Q: The target is a SnoaL-like polyketide cyclase from Phaeobacter: MQLTPKEMLNRWLQELWVKGNNSILDELLADEAGSGDLIPDIAMKKAEFAVLAEAMRALCCDIQVQITHAVEAGDWVAVRIQVDAVGIHESRPVQATGQIMARAVQGKFHELISQFDFLTLFECLGQMPENTLPICLTGQQLTWTSPALKA

The starting design is a 70-residue minibinder: SKGERFRLGIPTDAGAKLAIYLFAQLYYEEDEVDRIEYDPDTDTWTVFDEDDNELIVLYKDGDDWVIIVN

This is the structural model for those sequences.
């Protein structure tokens, strides 16, 4: 008896992202499975998922992830998730959302396509200035500054 | 040092580990990367190509990590 694709995604979220149980990577991912869109220009395979999840847990504690909406069709599931957490620096509340489309065959994911609202995450954490998204939507630019050169 | 493209200080151990994976993919093709080695005597991670050129170096500087992309 195999889990449904939605049940598999919930285990993925809880075991890897909440609990840090990296054994779930070999349990749920087919060898060729990965995500190409979670971070632009980064192919996300088992090792990348493990190190990213660890980095997220280094920024946040009390991580809770729930599937808020789900649609299943054939081997596919598409979900909306909500992440609630507390930032480790200054105990800032974190609330951000994302979406995952996954194709599951014989108890393993063969495709994972993810988008996550990292901009909101980093604003909540204070790593980006407040209101970056609405400021940029007005057409304004945010720029990096360089230190002055000295002789 | 010579020929550096990019240098960044990194405040967490987990962020330093992630940085190797991210910047290897952002700056190099998969077939340019040969191996990653760790030197416990210097607490240094180095990504090499097949000719032993150092593509990425990650080392501890005080409380932070420093990553260099060549």
């Amino acid at each position: 008896m195999q889990l449904t694709p939605k049940e598999m995604l919930n285990r993925w979220l809880q075991e890897l992202w909440v609990k840090g149980n990296n054994s779930i990577l070999d349990e749920l991912l087919a060898d060729e499975a990965g995500s190409g869109d979670l971070i632009p220009d980064i192919a996300m395979k088992k090792a990348e998922f493990a190190v990213l999840a660890e980095a997220m847990r280094a920024l946040c504690c009390d991580i809770q992830v729930q599937i808020t909406h789900a649609v299943e069709a054939g081997d596919w599931v598409a979900v909306r998730i909500q992440v609630d957490a507390v930032g480790i620096h200054e105990s800032r509340p974190v609330q951000a959302t994302g979406q995952i489309m996954a194709r599951a065959v014989q108890g393993k994911f063969h495709e994972l396509i993810s988008q996550f609202d990292f901009l909101t995450l980093f604003e909540c954490l204070g790593q980006m200035p407040e209101n970056t998204l609405p400021i940029c939507l007005t057409g304004q630019q945010l720029t990096w500054t360089s230190p002055a050169l000295k002789a | 040092s010579k020929g550096e493209r990019f240098r960044l200080g990194i405040p967490t151990d987990a962020g330093a580990k992630l940085a190797i994976y991210l910047f290897a993919q952002l700056y190099y093709e998969e077939d340019e990367v040969d191996r990653i080695e760790y030197d416990p005597d210097t607490d240094t991670w180095t990504v090499f190509d097949e000719d032993d050129n150092e593509l990425i170096v990650l080392y501890k500087d005080g409380d932070d990590w420093v990553i260099i992309v060549n």

A: All the structures and binding outcomes discussed here are computed, not measured.

Q: What happens to binding when the binder carries L18V?

A: Binding probably deteriorates, so Leu18 stays. This residue, on the binder's first helix, rests against the target's Val51, Leu52 and Ala55. Valine reaches the same residues, but the binder's Ala14 loses touch with the target's Ala55. The shorter side chain may fill this nonpolar patch less well.

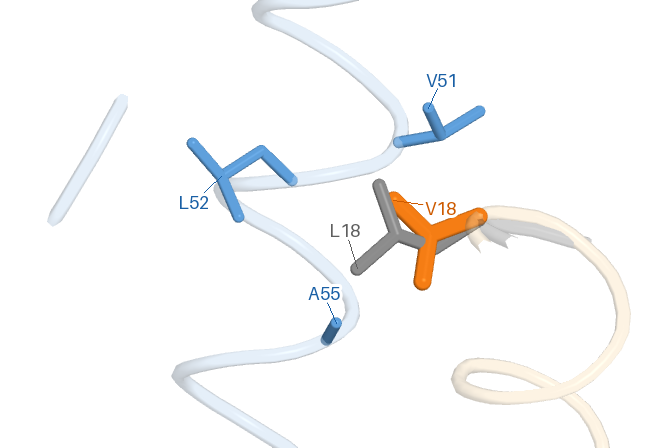
L18V is shown with the old side chain in gray, the new one in orange, and the target's Val51, Leu52 and Ala55 in blue. Only one of the repeated predictions is pictured each time, with dashes for its possible hydrogen bonds; the discussion ignores those that don't recur across predictions.

Q: Is L18I a gain or a loss?

A: A large predicted loss. Isoleucine keeps leucine's target partners, but the binder shifts and its Ala14 again parts from the target's Ala55. The two side chains are equal in size, which points to shape: branching next to the backbone, as in valine, may fit this helical site poorly.

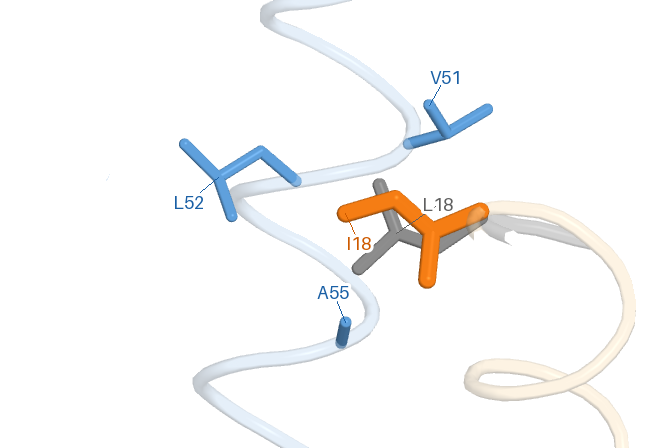
L18I is shown beside the target's Val51, Leu52 and Ala55.

Q: I only want substitutions that improve binding. Does L18Y qualify?

A: It doesn't; predicted binding goes down. Tyrosine keeps the target's Leu52 and Ala55 but loses Val51. The binder shifts, bringing its Pro11 and Thr12 against the target's Ile88 and Ala58, while other contacts go, including the salt bridge from binder Lys17 to target Glu54. The ring may be too bulky for leucine's place.

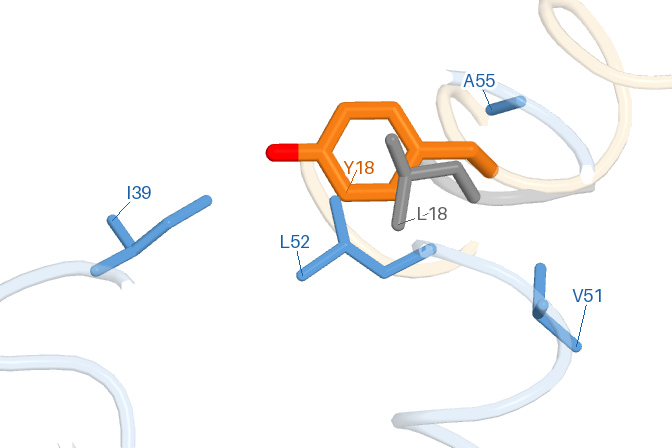
L18Y is shown with the target's Ile39, Val51, Leu52 and Ala55.

Q: Suppose L22E is introduced. What happens?

A: Binding is expected to weaken. Binder Leu22, a helical turn further along, lies against the target's Ile42, and so does glutamate. Binder Glu30 gains a salt bridge to target Lys45, while binder Tyr21 leaves target Ala47 and Glu48. A charged group is probably a poor partner for the nonpolar isoleucine.

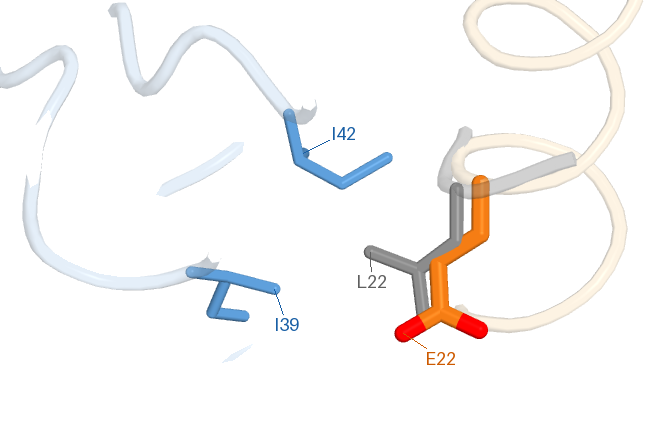
L22E is shown near the target's Ile39 and Ile42.

Q: Is A14G/K17L/L26G an upgrade?

A: No, a severe predicted downgrade, with no reliable placement on the target. Beforehand, binder Ala14 touches target Glu54 and Ala55, binder Lys17 meets target Val51 and Glu54, and binder Leu26 covers target Ile42. Glycines can loosen a helix and leucine cannot form a salt bridge, but these effects can't be separated here.

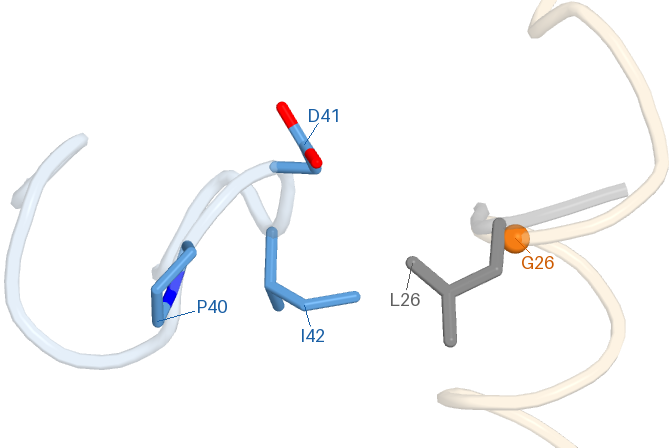
L26G, overlaid on the earlier design's pose, is shown with the target's Pro40, Asp41 and Ile42.

Q: Up, down, or flat: binding after A14L/L22V/L26E?

A: Sharply down in the prediction, and the bound arrangement is uncertain. Both binder leucines that meet the target's Ile42 are replaced, one by a smaller residue and one by a charged one, while position 14 grows bulkier. Any of these could contribute.

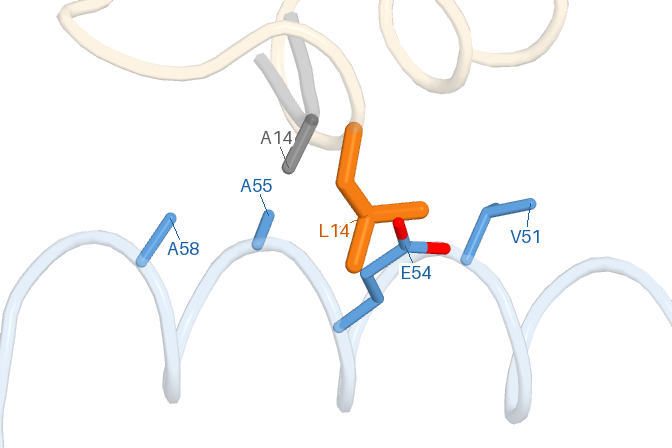
A14L, overlaid on the earlier design's pose, is shown with the target's Val51, Glu54, Ala55 and Ala58.

Q: What does Q25E do to binding?

A: It probably weakens it. Gln25, on the binder's first helix, sits against the target's Ile42 and Ala43 and hydrogen bonds to the target's Ala43 backbone and Glu48. Glutamate keeps the Ile42 contact, loses both bonds and puts a negative charge near Glu48. Repulsion and the missing hydrogen bond donor plausibly explain the loss.

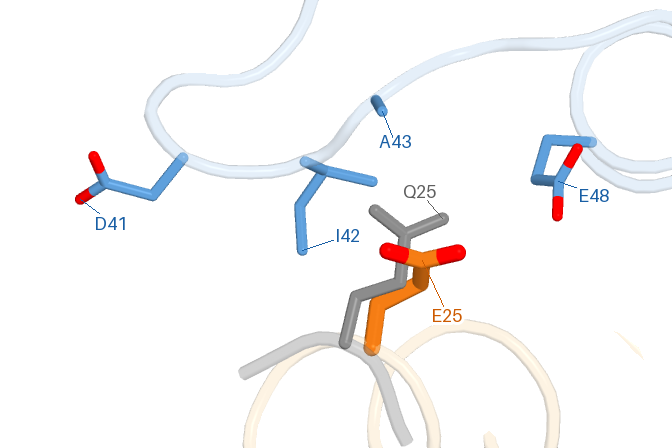
Q25E is shown with the target's Asp41, Ile42, Ala43 and Glu48.

Q: Do you see L22Q as a gain or a loss?

A: A loss, as modelled. Glutamine still touches the target's Ile42, and the surrounding contacts change as they do with L22E. Since a neutral polar residue also fares worse, the likelier problem is the loss of leucine's nonpolar fit, more than charge itself.

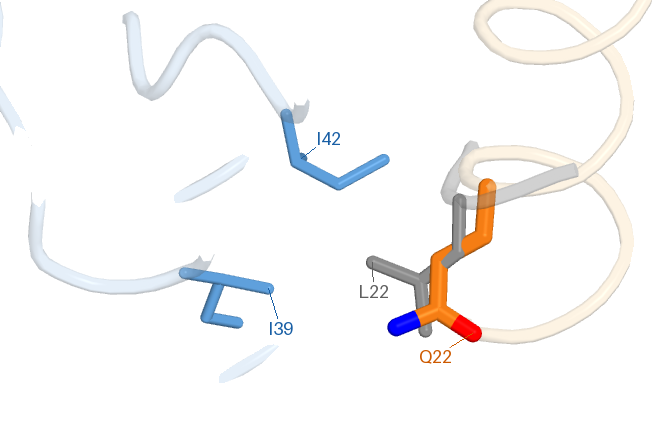
L22Q is shown near the target's Ile39 and Ile42.

Q: Does A14P qualify as an improvement?

A: It qualifies; predicted binding goes up, making this the best design so far. Alanine touches the target's Glu54 and Ala55, whereas proline touches Glu54 and Ala58. Position 14 is near the start of the binder helix, where proline's rigid ring is often tolerated and may steady the backbone.

Binder Thr12 and Glu30 also gain target Ala58 and Lys45, while binder Lys17 loses its salt bridge and binder Tyr21 leaves target Ala47 and Glu48. The same changes accompany Q25E, so they alone don't explain the gain.

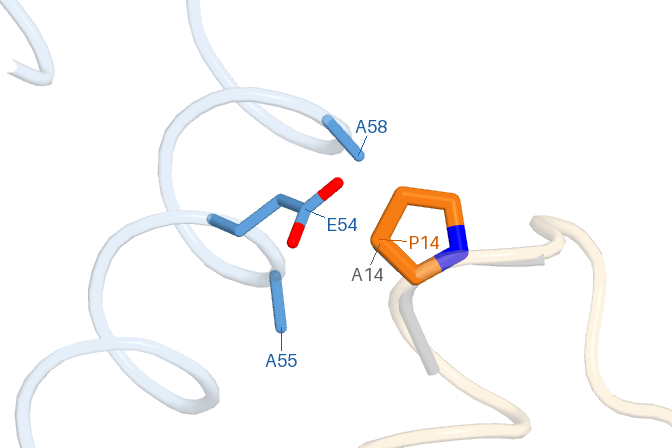
A14P is shown with the target's Glu54, Ala55 and Ala58.

Q: Suppose L18I/Y21F/L26F is added to that design. What follows?

A: Binding is predicted to weaken greatly, and no dependable complex emerges. The original binder residues all meet nonpolar target side chains, Tyr21 now only Val51. L18I is harmful alone in the starting design, so it is a suspect, though the phenylalanines may contribute.

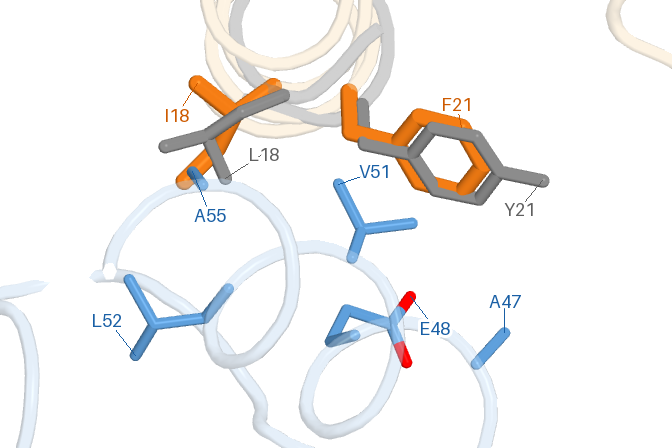
L18I and Y21F are shown with the target's Ala47, Glu48, Val51, Leu52 and Ala55.

Q: Is Y38F an upgrade?

A: No, more of a predicted sidegrade, and it isn't kept at this step. Position 38 lies on the binder's second strand and makes no lasting target contact, with or without the hydroxyl.

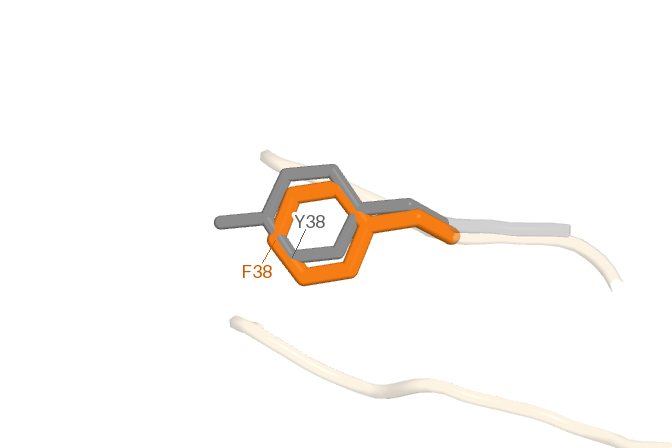
Y38F is shown with no target residue close enough to draw.

Q: Up, down, or flat after L18P?

A: Far down, by prediction, with no trustworthy docking. Proline removes the leucine that meets the target's Val51, Leu52 and Ala55. Position 18 is also deeper into the binder helix than position 14, so proline's lack of a backbone amide hydrogen probably disrupts it.

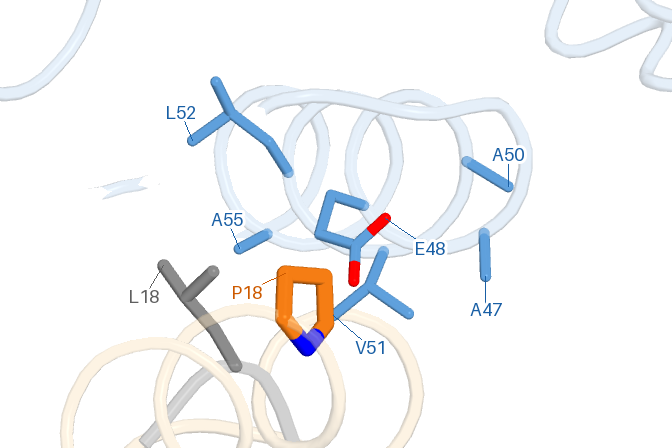
L18P, overlaid on the earlier design's pose, is shown with target residues including Val51, Leu52 and Ala55.

Q: What happens when the binder carries G3N/Y38F/E54P?

A: Binding probably improves, and all three join A14P in the best design so far. They sit on the binder's first strand, its second strand and a loop, and none steadily touches the target before or after. Binder Phe6 gains a contact with target Leu149. An indirect effect on the fold is possible, but no single substitution can take the credit, and Y38F alone changes little.

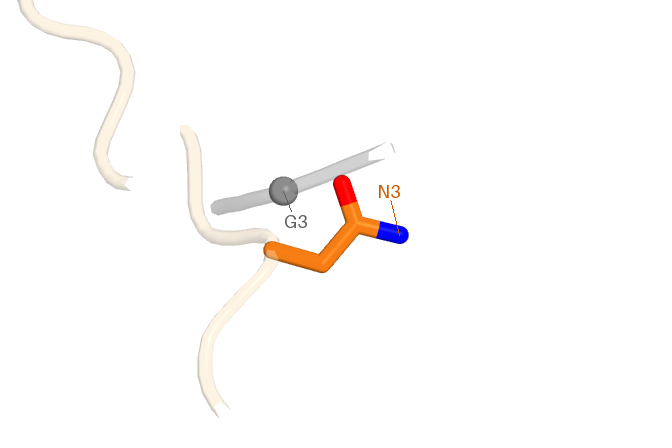
G3N is shown with no target residue near enough to draw.

Q: Is L22Y a gain or a loss?

A: A heavy computed loss. Tyrosine reaches the target's Ile39 and Glu48 as well as Ile42, and binder Tyr21 regains target Ala47. However, binder Phe6 and Pro14 lose target Leu149 and Ala55. The large, polar-tipped ring may unsettle the fit even while touching more residues.

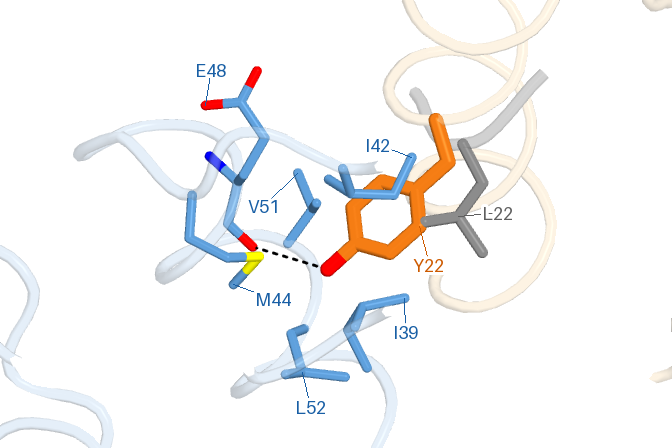
L22Y is shown with target residues including Ile39, Ile42 and Glu48.

Q: If only improvements count, does R7A/L8F/K17Y qualify?

A: It doesn't; expected binding falls steeply, and the binder can't be placed with confidence. Beforehand, on its first strand, Arg7 has no stable target contact and Leu8 only grazes target Leu149, while its helical Lys17 leans on target Val51. The new rings might crowd the interface or disturb the fold, but the cause is unresolved.

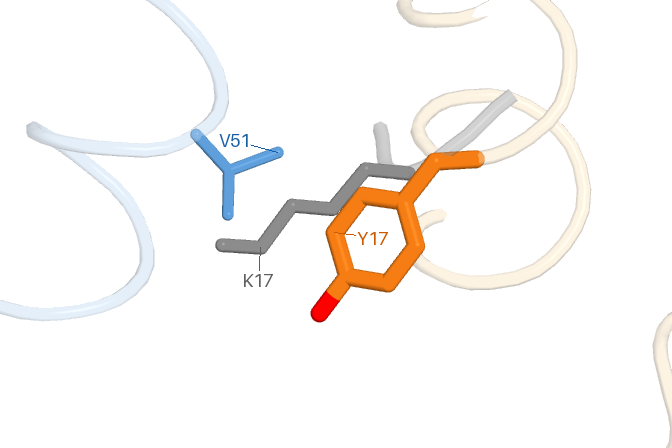
K17Y is shown beside the target's Val51.

Q: Suppose F48Y is introduced. How does binding respond?

A: Probably with little change at all, so the binder keeps Phe48. Neither ring makes a persistent target contact from this site on the third strand, and the added hydroxyl seems tolerated.

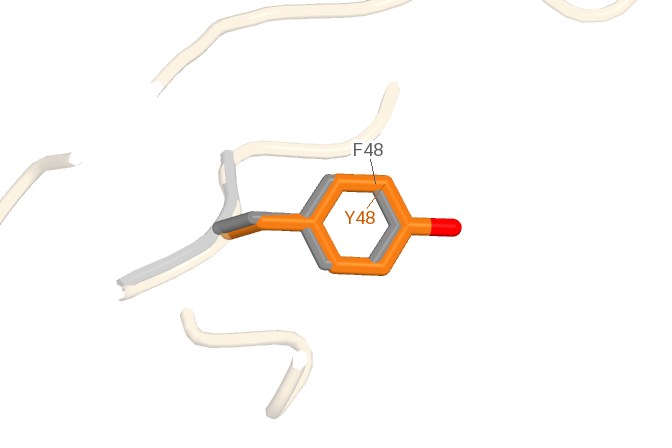
F48Y is shown with no target residue within drawing range.

Q: Is Q25L an upgrade?

A: No, a major downgrade in the prediction. Leucine touches the target's Ile42 and Glu48 but cannot make glutamine's hydrogen bonds to the Ala43 backbone and Glu48. Together with Q25E, this suggests the site needs a side chain that can donate hydrogen bonds.

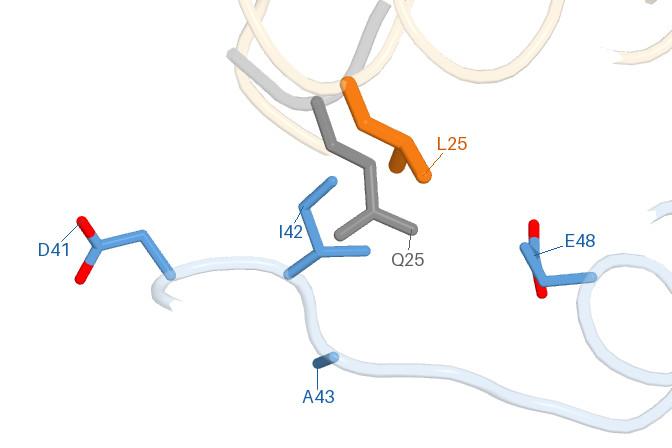
Q25L is shown with the target's Asp41, Ile42, Ala43 and Glu48.

Q: Up, down, or flat: binding after L58G?

A: Up, as computed, and the substitution is kept. Neither leucine nor glycine steadily contacts the target from this position on the binder's fourth strand, and binder Phe6 loses target Leu149. The contacts don't explain this gain.

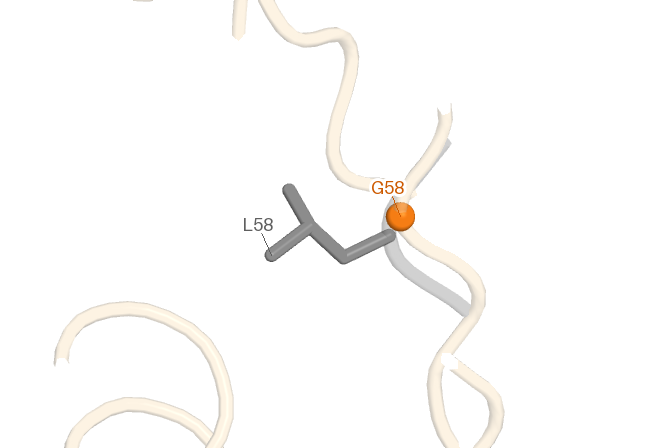
L58G is shown with no target residue close enough to appear.

Q: Which design is best overall?

A: The one carrying G3N/A14P/Y38F/E54P/L58G, with this sequence: SKNERFRLGIPTDPGAKLAIYLFAQLYYEEDEVDRIEFDPDTDTWTVFDEDDNPLIVGYKDGDDWVIIVN

It is predicted to bind far better than the starting design, and its interface is modelled with confidence.

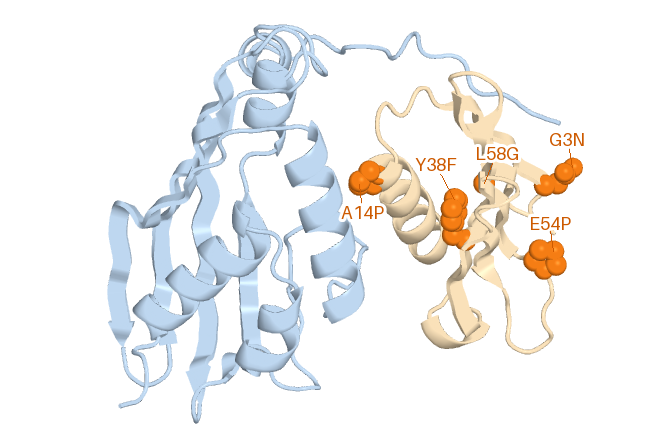
The final complex is shown with the target in pale blue, the binder in pale orange and the side chains that differ from the start as orange spheres.

Q: What does this target want from a binder?

A: The predictions favor a helix with a closely fitting nonpolar face. Binder Leu18 meets target Val51, Leu52 and Ala55, with binder Lys17 and Tyr21 also on Val51, while binder Leu22 and Leu26 cover target Ile42. Leucine beats each single replacement tried at 18 and 22. Positions 17, 21 and 26 change only in combinations, so their needs are less certain.

They also favor binder Pro14 against target Glu54, Ala55 and Ala58, and the neutral amide of binder Gln25 bonding to the target's Ala43 backbone and Glu48. Around the edges, binder Thr12 touches target Ala58, binder Glu30 pairs with target Lys45, and binder Arg5 lies along target Leu149, Lys150 and Ala151.

The predictions argue against beta-branched residues, tyrosine or proline at binder position 18, polar or bulky residues at 22, and acidic or purely nonpolar ones at 25. With that face preserved, substitutions away from the interface can still raise predicted binding.